Interviewer: The target is an HPt domain-containing protein from Gammaproteobacteria: MSEYSYGWEKLHVSIHALAGPGTQSERLVNAVVFNLIHIDSGVDLPPSIRDEFEEFISYISSGEPKGEEGTVEAKVNTFSDFDLKLAVERIISFYDQVCRYMEPS

The starting antibody Fv, numbered sequentially along each chain, is: VH: QVQLVQSGGGLVKPGGSLRLSCAASGFTLSNYPMSWIRQAPGKGLEWVSDIIDDNGHTEYADFVKGRLTISRDNVKNSMYLHMNSLRVEDTAVYYCARHDLYFNVWGQGTLVTVSA VL: EIVMTQSPGTLSLSPGETATLSCRASQMVSTYRVAWYQQRRGQAPRLLIYGASTRATDTPDRFRGSGSGTDFILTISRLEPEDFAVYYCQYSGGRPSTFGQGTKLEIK

Co-folded model of the target and the binder:
Amino acid sequence: MSEYSYGWEKLHVSIHALAGPGTQSERLVNAVVFNLIHIDSGVDLPPSIRDEFEEFISYISSGEPKGEEGTVEAKVNTFSDFDLKLAVERIISFYDQVCRYMEPS
Amino acid sequence: QVQLVQSGGGLVKPGGSLRLSCAASGFTLSNYPMSWIRQAPGKGLEWVSDIIDDNGHTEYADFVKGRLTISRDNVKNSMYLHMNSLRVEDTAVYYCARHDLYFNVWGQGTLVTVSA
Amino acid sequence: EIVMTQSPGTLSLSPGETATLSCRASQMVSTYRVAWYQQRRGQAPRLLIYGASTRATDTPDRFRGSGSGTDFILTISRLEPEDFAVYYCQYSGGRPSTFGQGTKLEIK
């Protein structure tokens, strides 16, 4: 079992969330909230992507709720179409990079 | 407005079972990760379990694995902690909580007492 | 696994004073994963500070969080009677998520 298998699995499922039903905003929030926030980068990710991943989660979880939403939803609610596209592309890039550490099945 | 209301605790003998309930109002429970957190009398907070998504992904602390099962009923907008093979050291107030990175909504807590 | 160690265990102060509560992580942690909770006697915990330094909704401005790396501080200025409670720090990155053991802030 690869030492990065948990990180890979959470990124893998997050890609399926991004490809799933709902608006792009809803899919992005679900991908992050149900999957990516559970990754401990120091344990679950290769050193080469840790800083960028931590910066991404810090960024996307930096919203200030106006009501009862969480911080990720609060942040994504501020996103333009460009912000949404960029965030999705960053998640795909993390997945691609972690995949290079995994053994072919 | 946003609220978690708990029920189902009580006194049980070692080896017994209980089901704790956590009902959400003001939000759709299945749109958020949910957790159970416990606090033994006079002690600190201790994470017990998560239910992560609609696909039923669950995680458990090692000390409860195999004895406790978390589940969700989307129609009732509720989650449950099914507790089996209870031990005296499981005596605690059990909280349900909603989170993203942080536990931002908490239930009022339910006391479970396991005593011979 | 990350252990969060709080000090002091108990802090005895009077209303109007300033409390300083410490939380140390066993290794470097990301600040965005550090939070503080308040638990008044007989109540559930409530989120007080998230991201190490950002006040949650309805947290009075006398509560200030700071720190990075391994050392995190909660400062409570101009203590009010309702502030005498137990405070927990939390790191949300581990499996399990870890809480400190708590600091009890009690009236002198």

Where do they meet?

Designer: On target helices bearing Phe34, Ile37 and Glu54, and loops around Asp40 and Glu68. All structures and binding outcomes here are computed predictions, not measurements.

Interviewer: What happens with VH L101S plus VL T57S and G94R?

Designer: Leu101 packs against target Ile37, while Thr57 and Gly94 graze Pro65 and Asp40. The mutant is a poorer predicted binder than the start, our reference, and has no reliable pose. Losing leucine's hydrophobic contact may contribute.

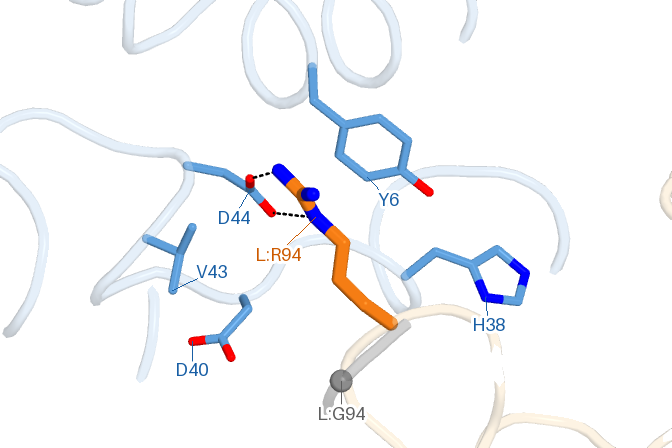
VL G94R near target His38, Asp40 and Asp44, with old side chains gray, new ones orange and target residues blue. Only one of the repeated predictions is pictured each time, with dashes for its possible hydrogen bonds; the discussion ignores those that don't recur across predictions.

Interviewer: And VH Y32L, D100S and N104K with VL Y32K?

Designer: VH Tyr32 hydrogen-bonds to target Glu73, Asp100 to Thr71 and Val72, and VL Tyr32 to Glu54; Asn104 skims Glu68 to Gly70. Together the swaps are predicted to impair binding severely. The placement becomes uncertain, perhaps because several polar anchors change at once.

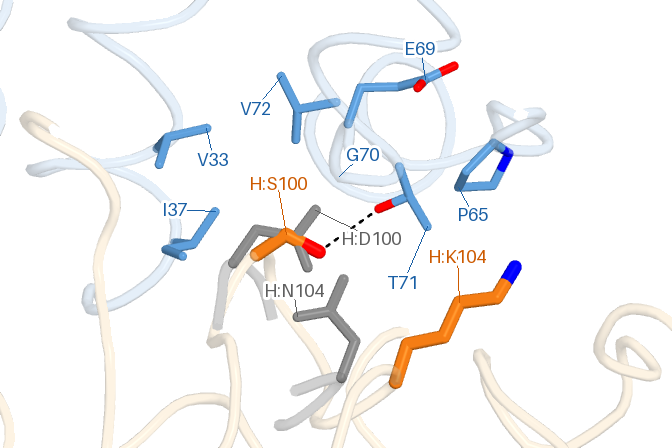
VH D100S and N104K near target Glu69, Thr71 and Val72.

Interviewer: What about VH P33A, E59L, R98D and D100P?

Designer: Besides Asp100's bonds, this involves Pro33 against target Val33 and Phe34, Glu59 bonding to Tyr6, and Arg98 bonding to Glu68's backbone. It is a far poorer predicted binder, with no dependable pose. Aspartate at 98 could repel that acidic loop.

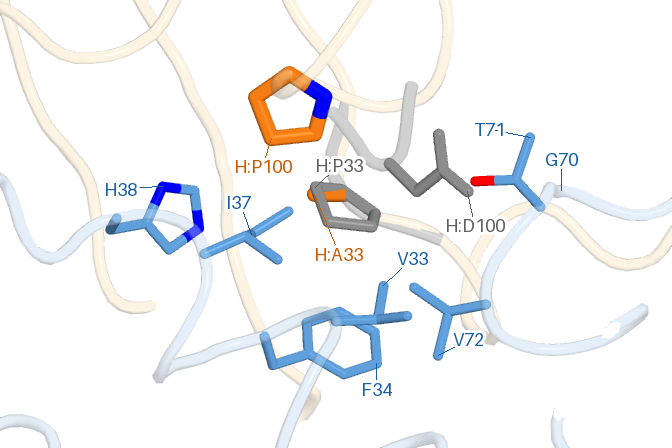
VH D100P and P33A, overlaid on the reference pose, near target Phe34 and Thr71.

Interviewer: Suppose VH takes Y32I, R98N and D100S?

Designer: The original residues bond to target Glu73, Glu68 and Thr71, respectively. Replacing them is predicted to impair binding greatly. No convincing pose emerges, plausibly because the hold on this stretch weakens.

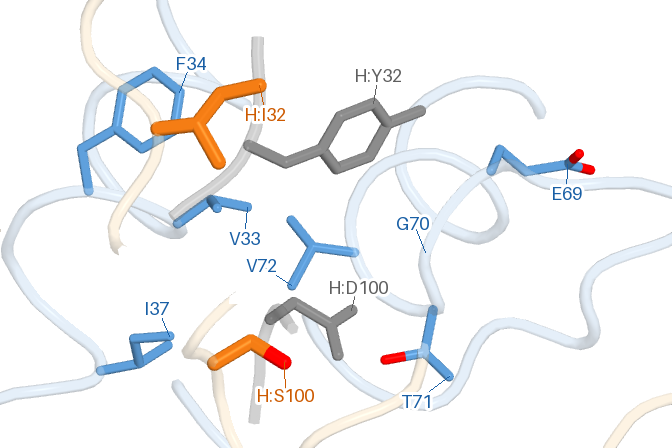
VH D100S and Y32I near target Phe34, Glu69 and Thr71.

Interviewer: How about VH Y32F and N104Q with VL Y32N?

Designer: The tyrosines bond to target Glu73 and Glu54, and Asn104 is peripheral. This mutant is a better predicted binder and becomes the reference. Phe32 rests against Glu69, while Gln104 stays marginal. VL Asn32 bonds to Glu54's side chain and backbone, and VL Arg33 gains a salt bridge there. That network may help, though no swap is isolated.

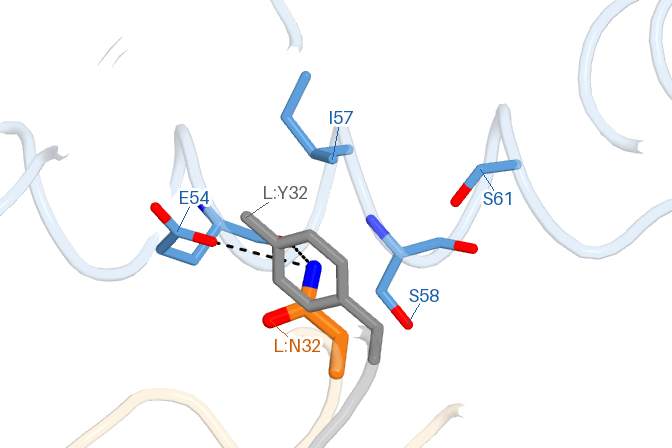
VL Y32N beside target Glu54, Ile57 and Ser58.

Interviewer: What of VH G26Y and R98P with VL S30Y and R33K?

Designer: Gly26 brushes target Glu68, and Arg98 bonds to it. Ser30 touches Glu54, while Arg33 bridges Glu54 and bonds to the Ile37 and Ile39 backbones. The combination is predicted to impair binding sharply. Tyr26 adds little and Tyr30 bonds to Asp51, but Pro98 loses contact and Lys33 keeps only the salt bridge. The missing backbone bonds probably matter.

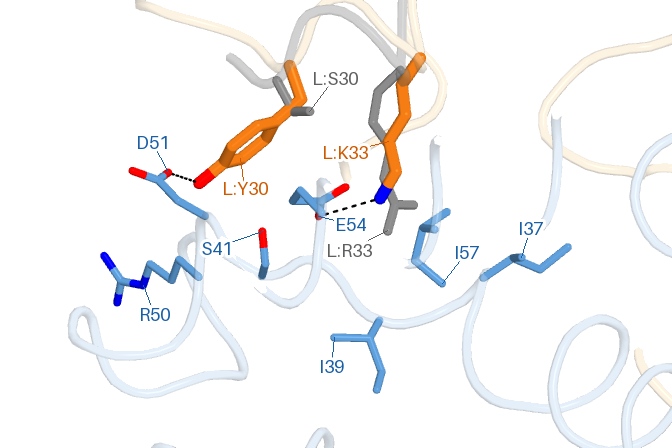
VL R33K and S30Y near target Ile37, Asp51 and Glu54.

Interviewer: And VL S30Y alone?

Designer: From serine's modest contact with target Glu54, the swap is predicted to improve binding greatly, giving a new reference. Tyr30 lies against Arg50, Asp51 and Glu54, bonding to Asp51's side chain and backbone. Its ring seems to cover helix surface beyond serine's reach, a benefit apparently outweighed in the previous mutant.

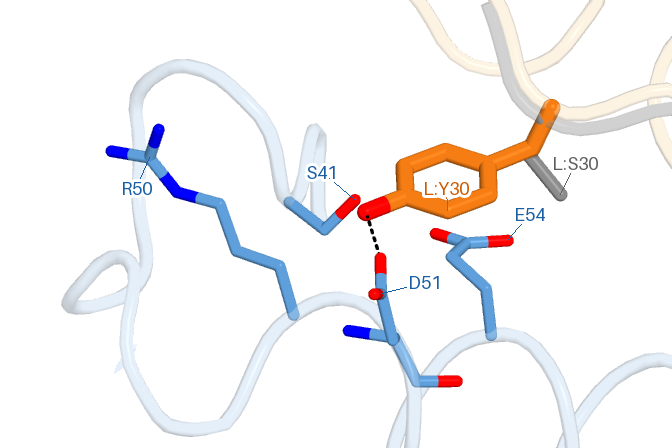
VL S30Y beside target Arg50, Asp51 and Glu54.

Interviewer: What does VH R98K do?

Designer: Arg98 bonds to target Glu68's backbone. Lysine makes a poorer predicted binder. It keeps that bond and the charge; elsewhere, VL Tyr50 gains contacts and VL Asn32 loses its backbone bond. The contacts offer no clear explanation.

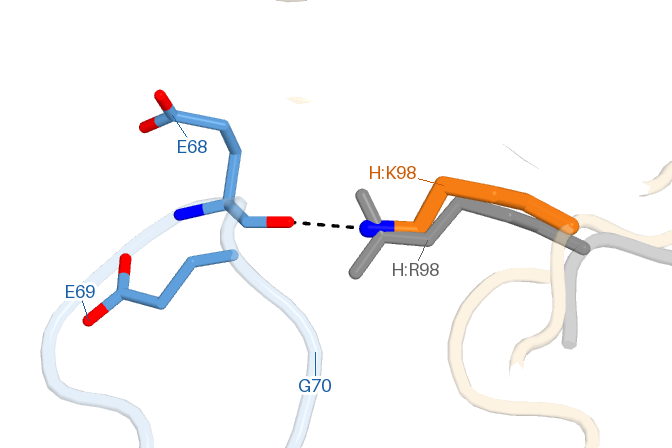
VH R98K beside target Glu68, Glu69 and Gly70.

Interviewer: And VL Y30N?

Designer: Tyr30 spans target Arg50, Asp51 and Glu54. Asparagine is predicted to impair binding heavily. It bonds to Ser41 and Glu54 instead, and VL Asn32 loses its Glu54 bonds. Polarity without reach seems insufficient.

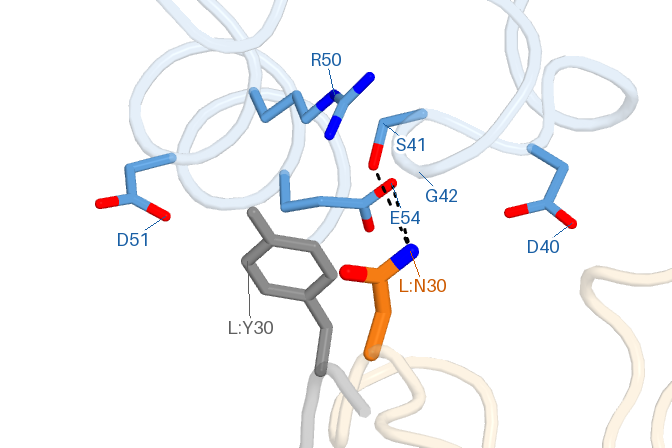
VL Y30N near target Ser41, Asp51 and Glu54.

Interviewer: How does VH T28S fare?

Designer: Thr28 only grazes target Glu68. Predicted binding is essentially unchanged, so the reference stays. Serine grazes it too, suggesting the methyl group contributes little.

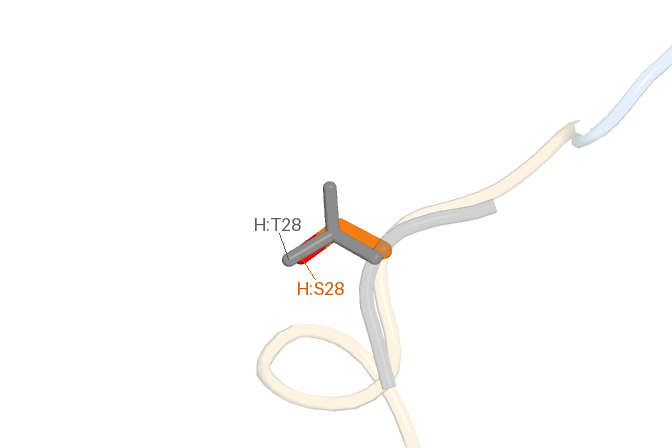
VH T28S, with no target residue close enough to draw.

Interviewer: What about VH D100S with VL Y30F and R95K?

Designer: Asp100 bonds to target Thr71 and Val72, Tyr30 bonds to Asp51, and Arg95 touches Tyr6 and pairs with Asp44. The mutant is a much poorer predicted binder. Lys95 preserves its contacts, but Ser100 leaves Thr71, and Phe30 has no hydroxyl for Asp51. Either loss could be responsible.

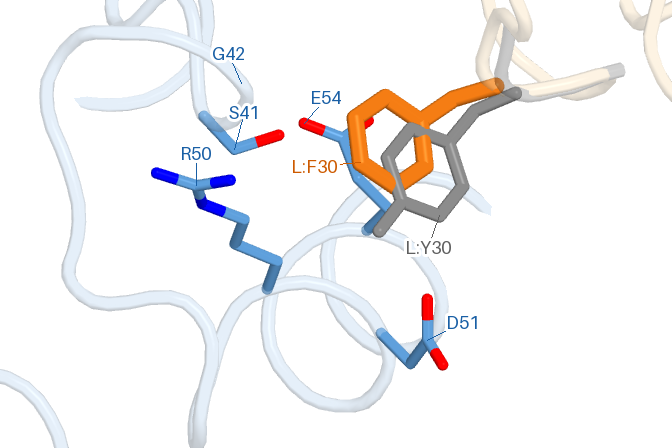
VL Y30F near target Arg50, Asp51 and Glu54.

Interviewer: And VL Y30L?

Designer: Replacing the ring on target Arg50, Asp51 and Glu54 is predicted to impair binding markedly. Leucine retains only Glu54, and VH Leu101 loses contact with Ile57. Hydrophobic bulk alone appears inadequate on this charged surface.

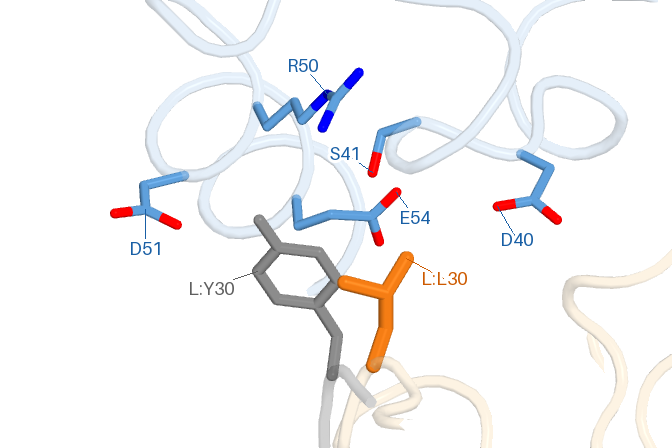
VL Y30L near target Arg50, Asp51 and Glu54.

Interviewer: What comes of VH L29I and H57N with VL P96S?

Designer: His57 skims target Lys10; the others have no lasting contact. The result is a better predicted binder and our new reference. The replacements remain peripheral, while VH Arg98 gains a bond to Glu69's backbone and VH Glu59 loses Tyr6. The benefit may be indirect, through loop shape.

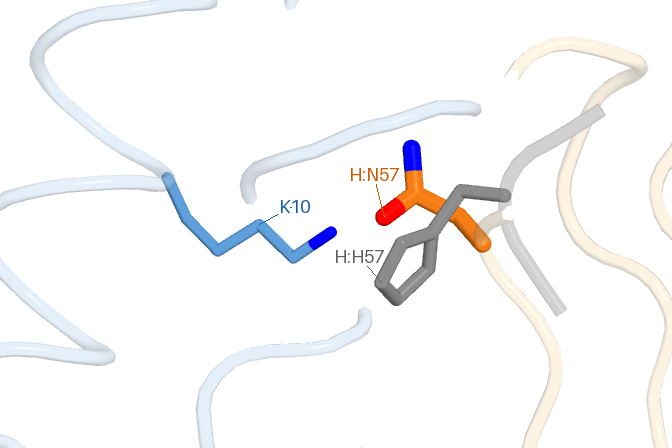
VH H57N near target Lys10.

Interviewer: And VH D54N?

Designer: Asp54 makes no consistent contact. Predicted binding stays about level, and the swap is not kept. Asn54 brushes target Phe34, which trades VH Pro33 and Ile52 for VH Asp53, possibly an even exchange.

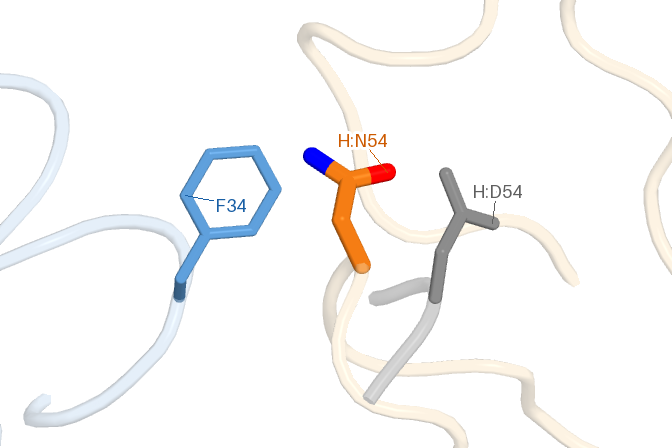
VH D54N near target Phe34.

Interviewer: What about VL N32H, R33E and Y50L?

Designer: Asn32 and Arg33 hold target Glu54, and Tyr50 skims Ser61 to Gly63. These swaps are predicted to impair binding. His32 still bonds to Glu54 and Leu50 grazes Thr71, but Glu33 loses arginine's bonds and puts a negative charge near Glu54. Repulsion is a likely contributor.

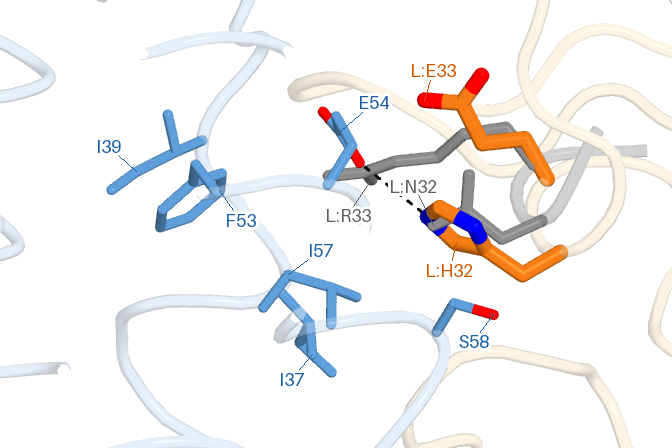
VL N32H and R33E near target Ile37, Glu54 and Ser58.

Interviewer: And VH Y102F with VL A52G, T54L and G93S?

Designer: Only Gly93 reaches the target, lightly, at Ile39 and Asp40. The set is predicted to improve binding and becomes the reference. Leu54 now meets Ser62, Ser93 meets Asp40, and VL Tyr50 regains Thr71, while Phe102 and Gly52 make no steady contact. The wider footprint may explain it.

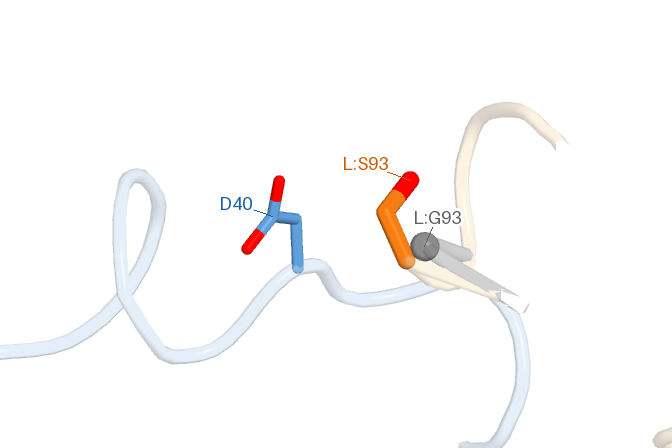
VL G93S beside target Asp40.

Interviewer: What about VH H99S with VL N32H and S96T?

Designer: His99 brushes target His38, Asn32 bonds to Glu54, and Ser96 makes no regular contact. Predicted binding hardly moves, so the reference stands. Ser99 and Thr96 sit clear, and His32 reproduces asparagine's bonds, suggesting either can serve.

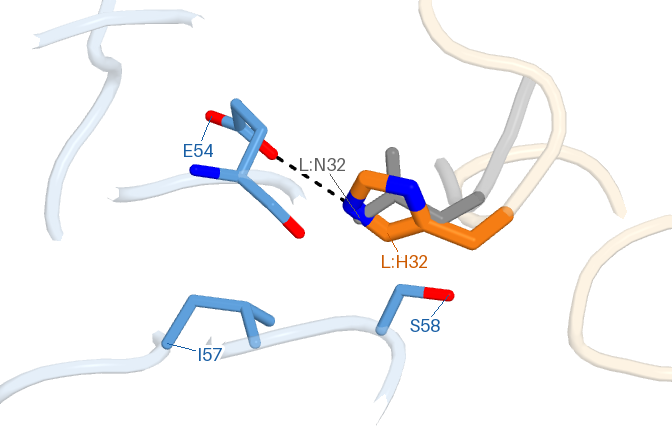
VL N32H beside target Glu54, Ile57 and Ser58.

Interviewer: Which design comes out best?

Designer: The current reference, a far better predicted binder than the start, with a confidently modelled interface. It carries VH L29I, Y32F, H57N, Y102F and N104Q, plus VL S30Y, Y32N, A52G, T54L, G93S and P96S: VH: QVQLVQSGGGLVKPGGSLRLSCAASGFTISNFPMSWIRQAPGKGLEWVSDIIDDNGNTEYADFVKGRLTISRDNVKNSMYLHMNSLRVEDTAVYYCARHDLFFQVWGQGTLVTVSA VL: EIVMTQSPGTLSLSPGETATLSCRASQMVYTNRVAWYQQRRGQAPRLLIYGGSLRATDTPDRFRGSGSGTDFILTISRLEPEDFAVYYCQYSSGRSSTFGQGTKLEIK

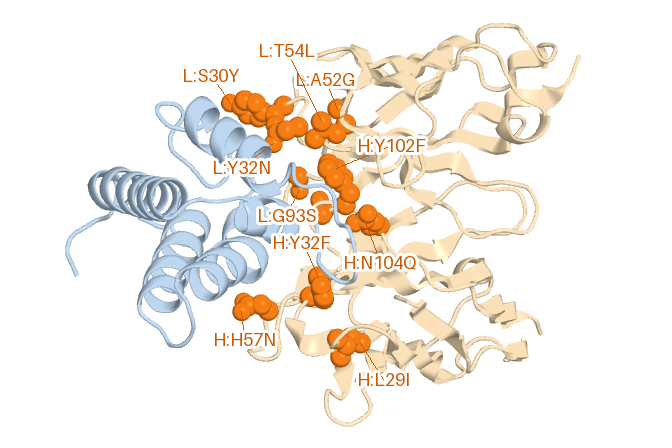
The final complex, with target pale blue, binder pale orange and changed side chains as orange spheres.

Interviewer: So what does this target want?

Designer: The predictions most clearly favor tyrosine at VL 30, offering a ring and hydroxyl to the helix around target Asp51. For target Glu54, they favor asparagine or histidine at VL 32 and arginine at VL 33. Arginine at VH 98 suits the loop at target Glu68, and even lysine falls short.

Aspartate at VH 100, bonding to target Thr71, and leucine at VH 101, covering Ile37 and Ile57, look worth keeping, though neither is changed alone. VH Pro33 and Ile52 supply nonpolar cover for target Phe34, and VL Arg95 a positive partner for Asp44. The predictions argue against shrinking VL Tyr30, placing acids opposite target Glu54 or Glu68, and giving up bonds to the target's backbone.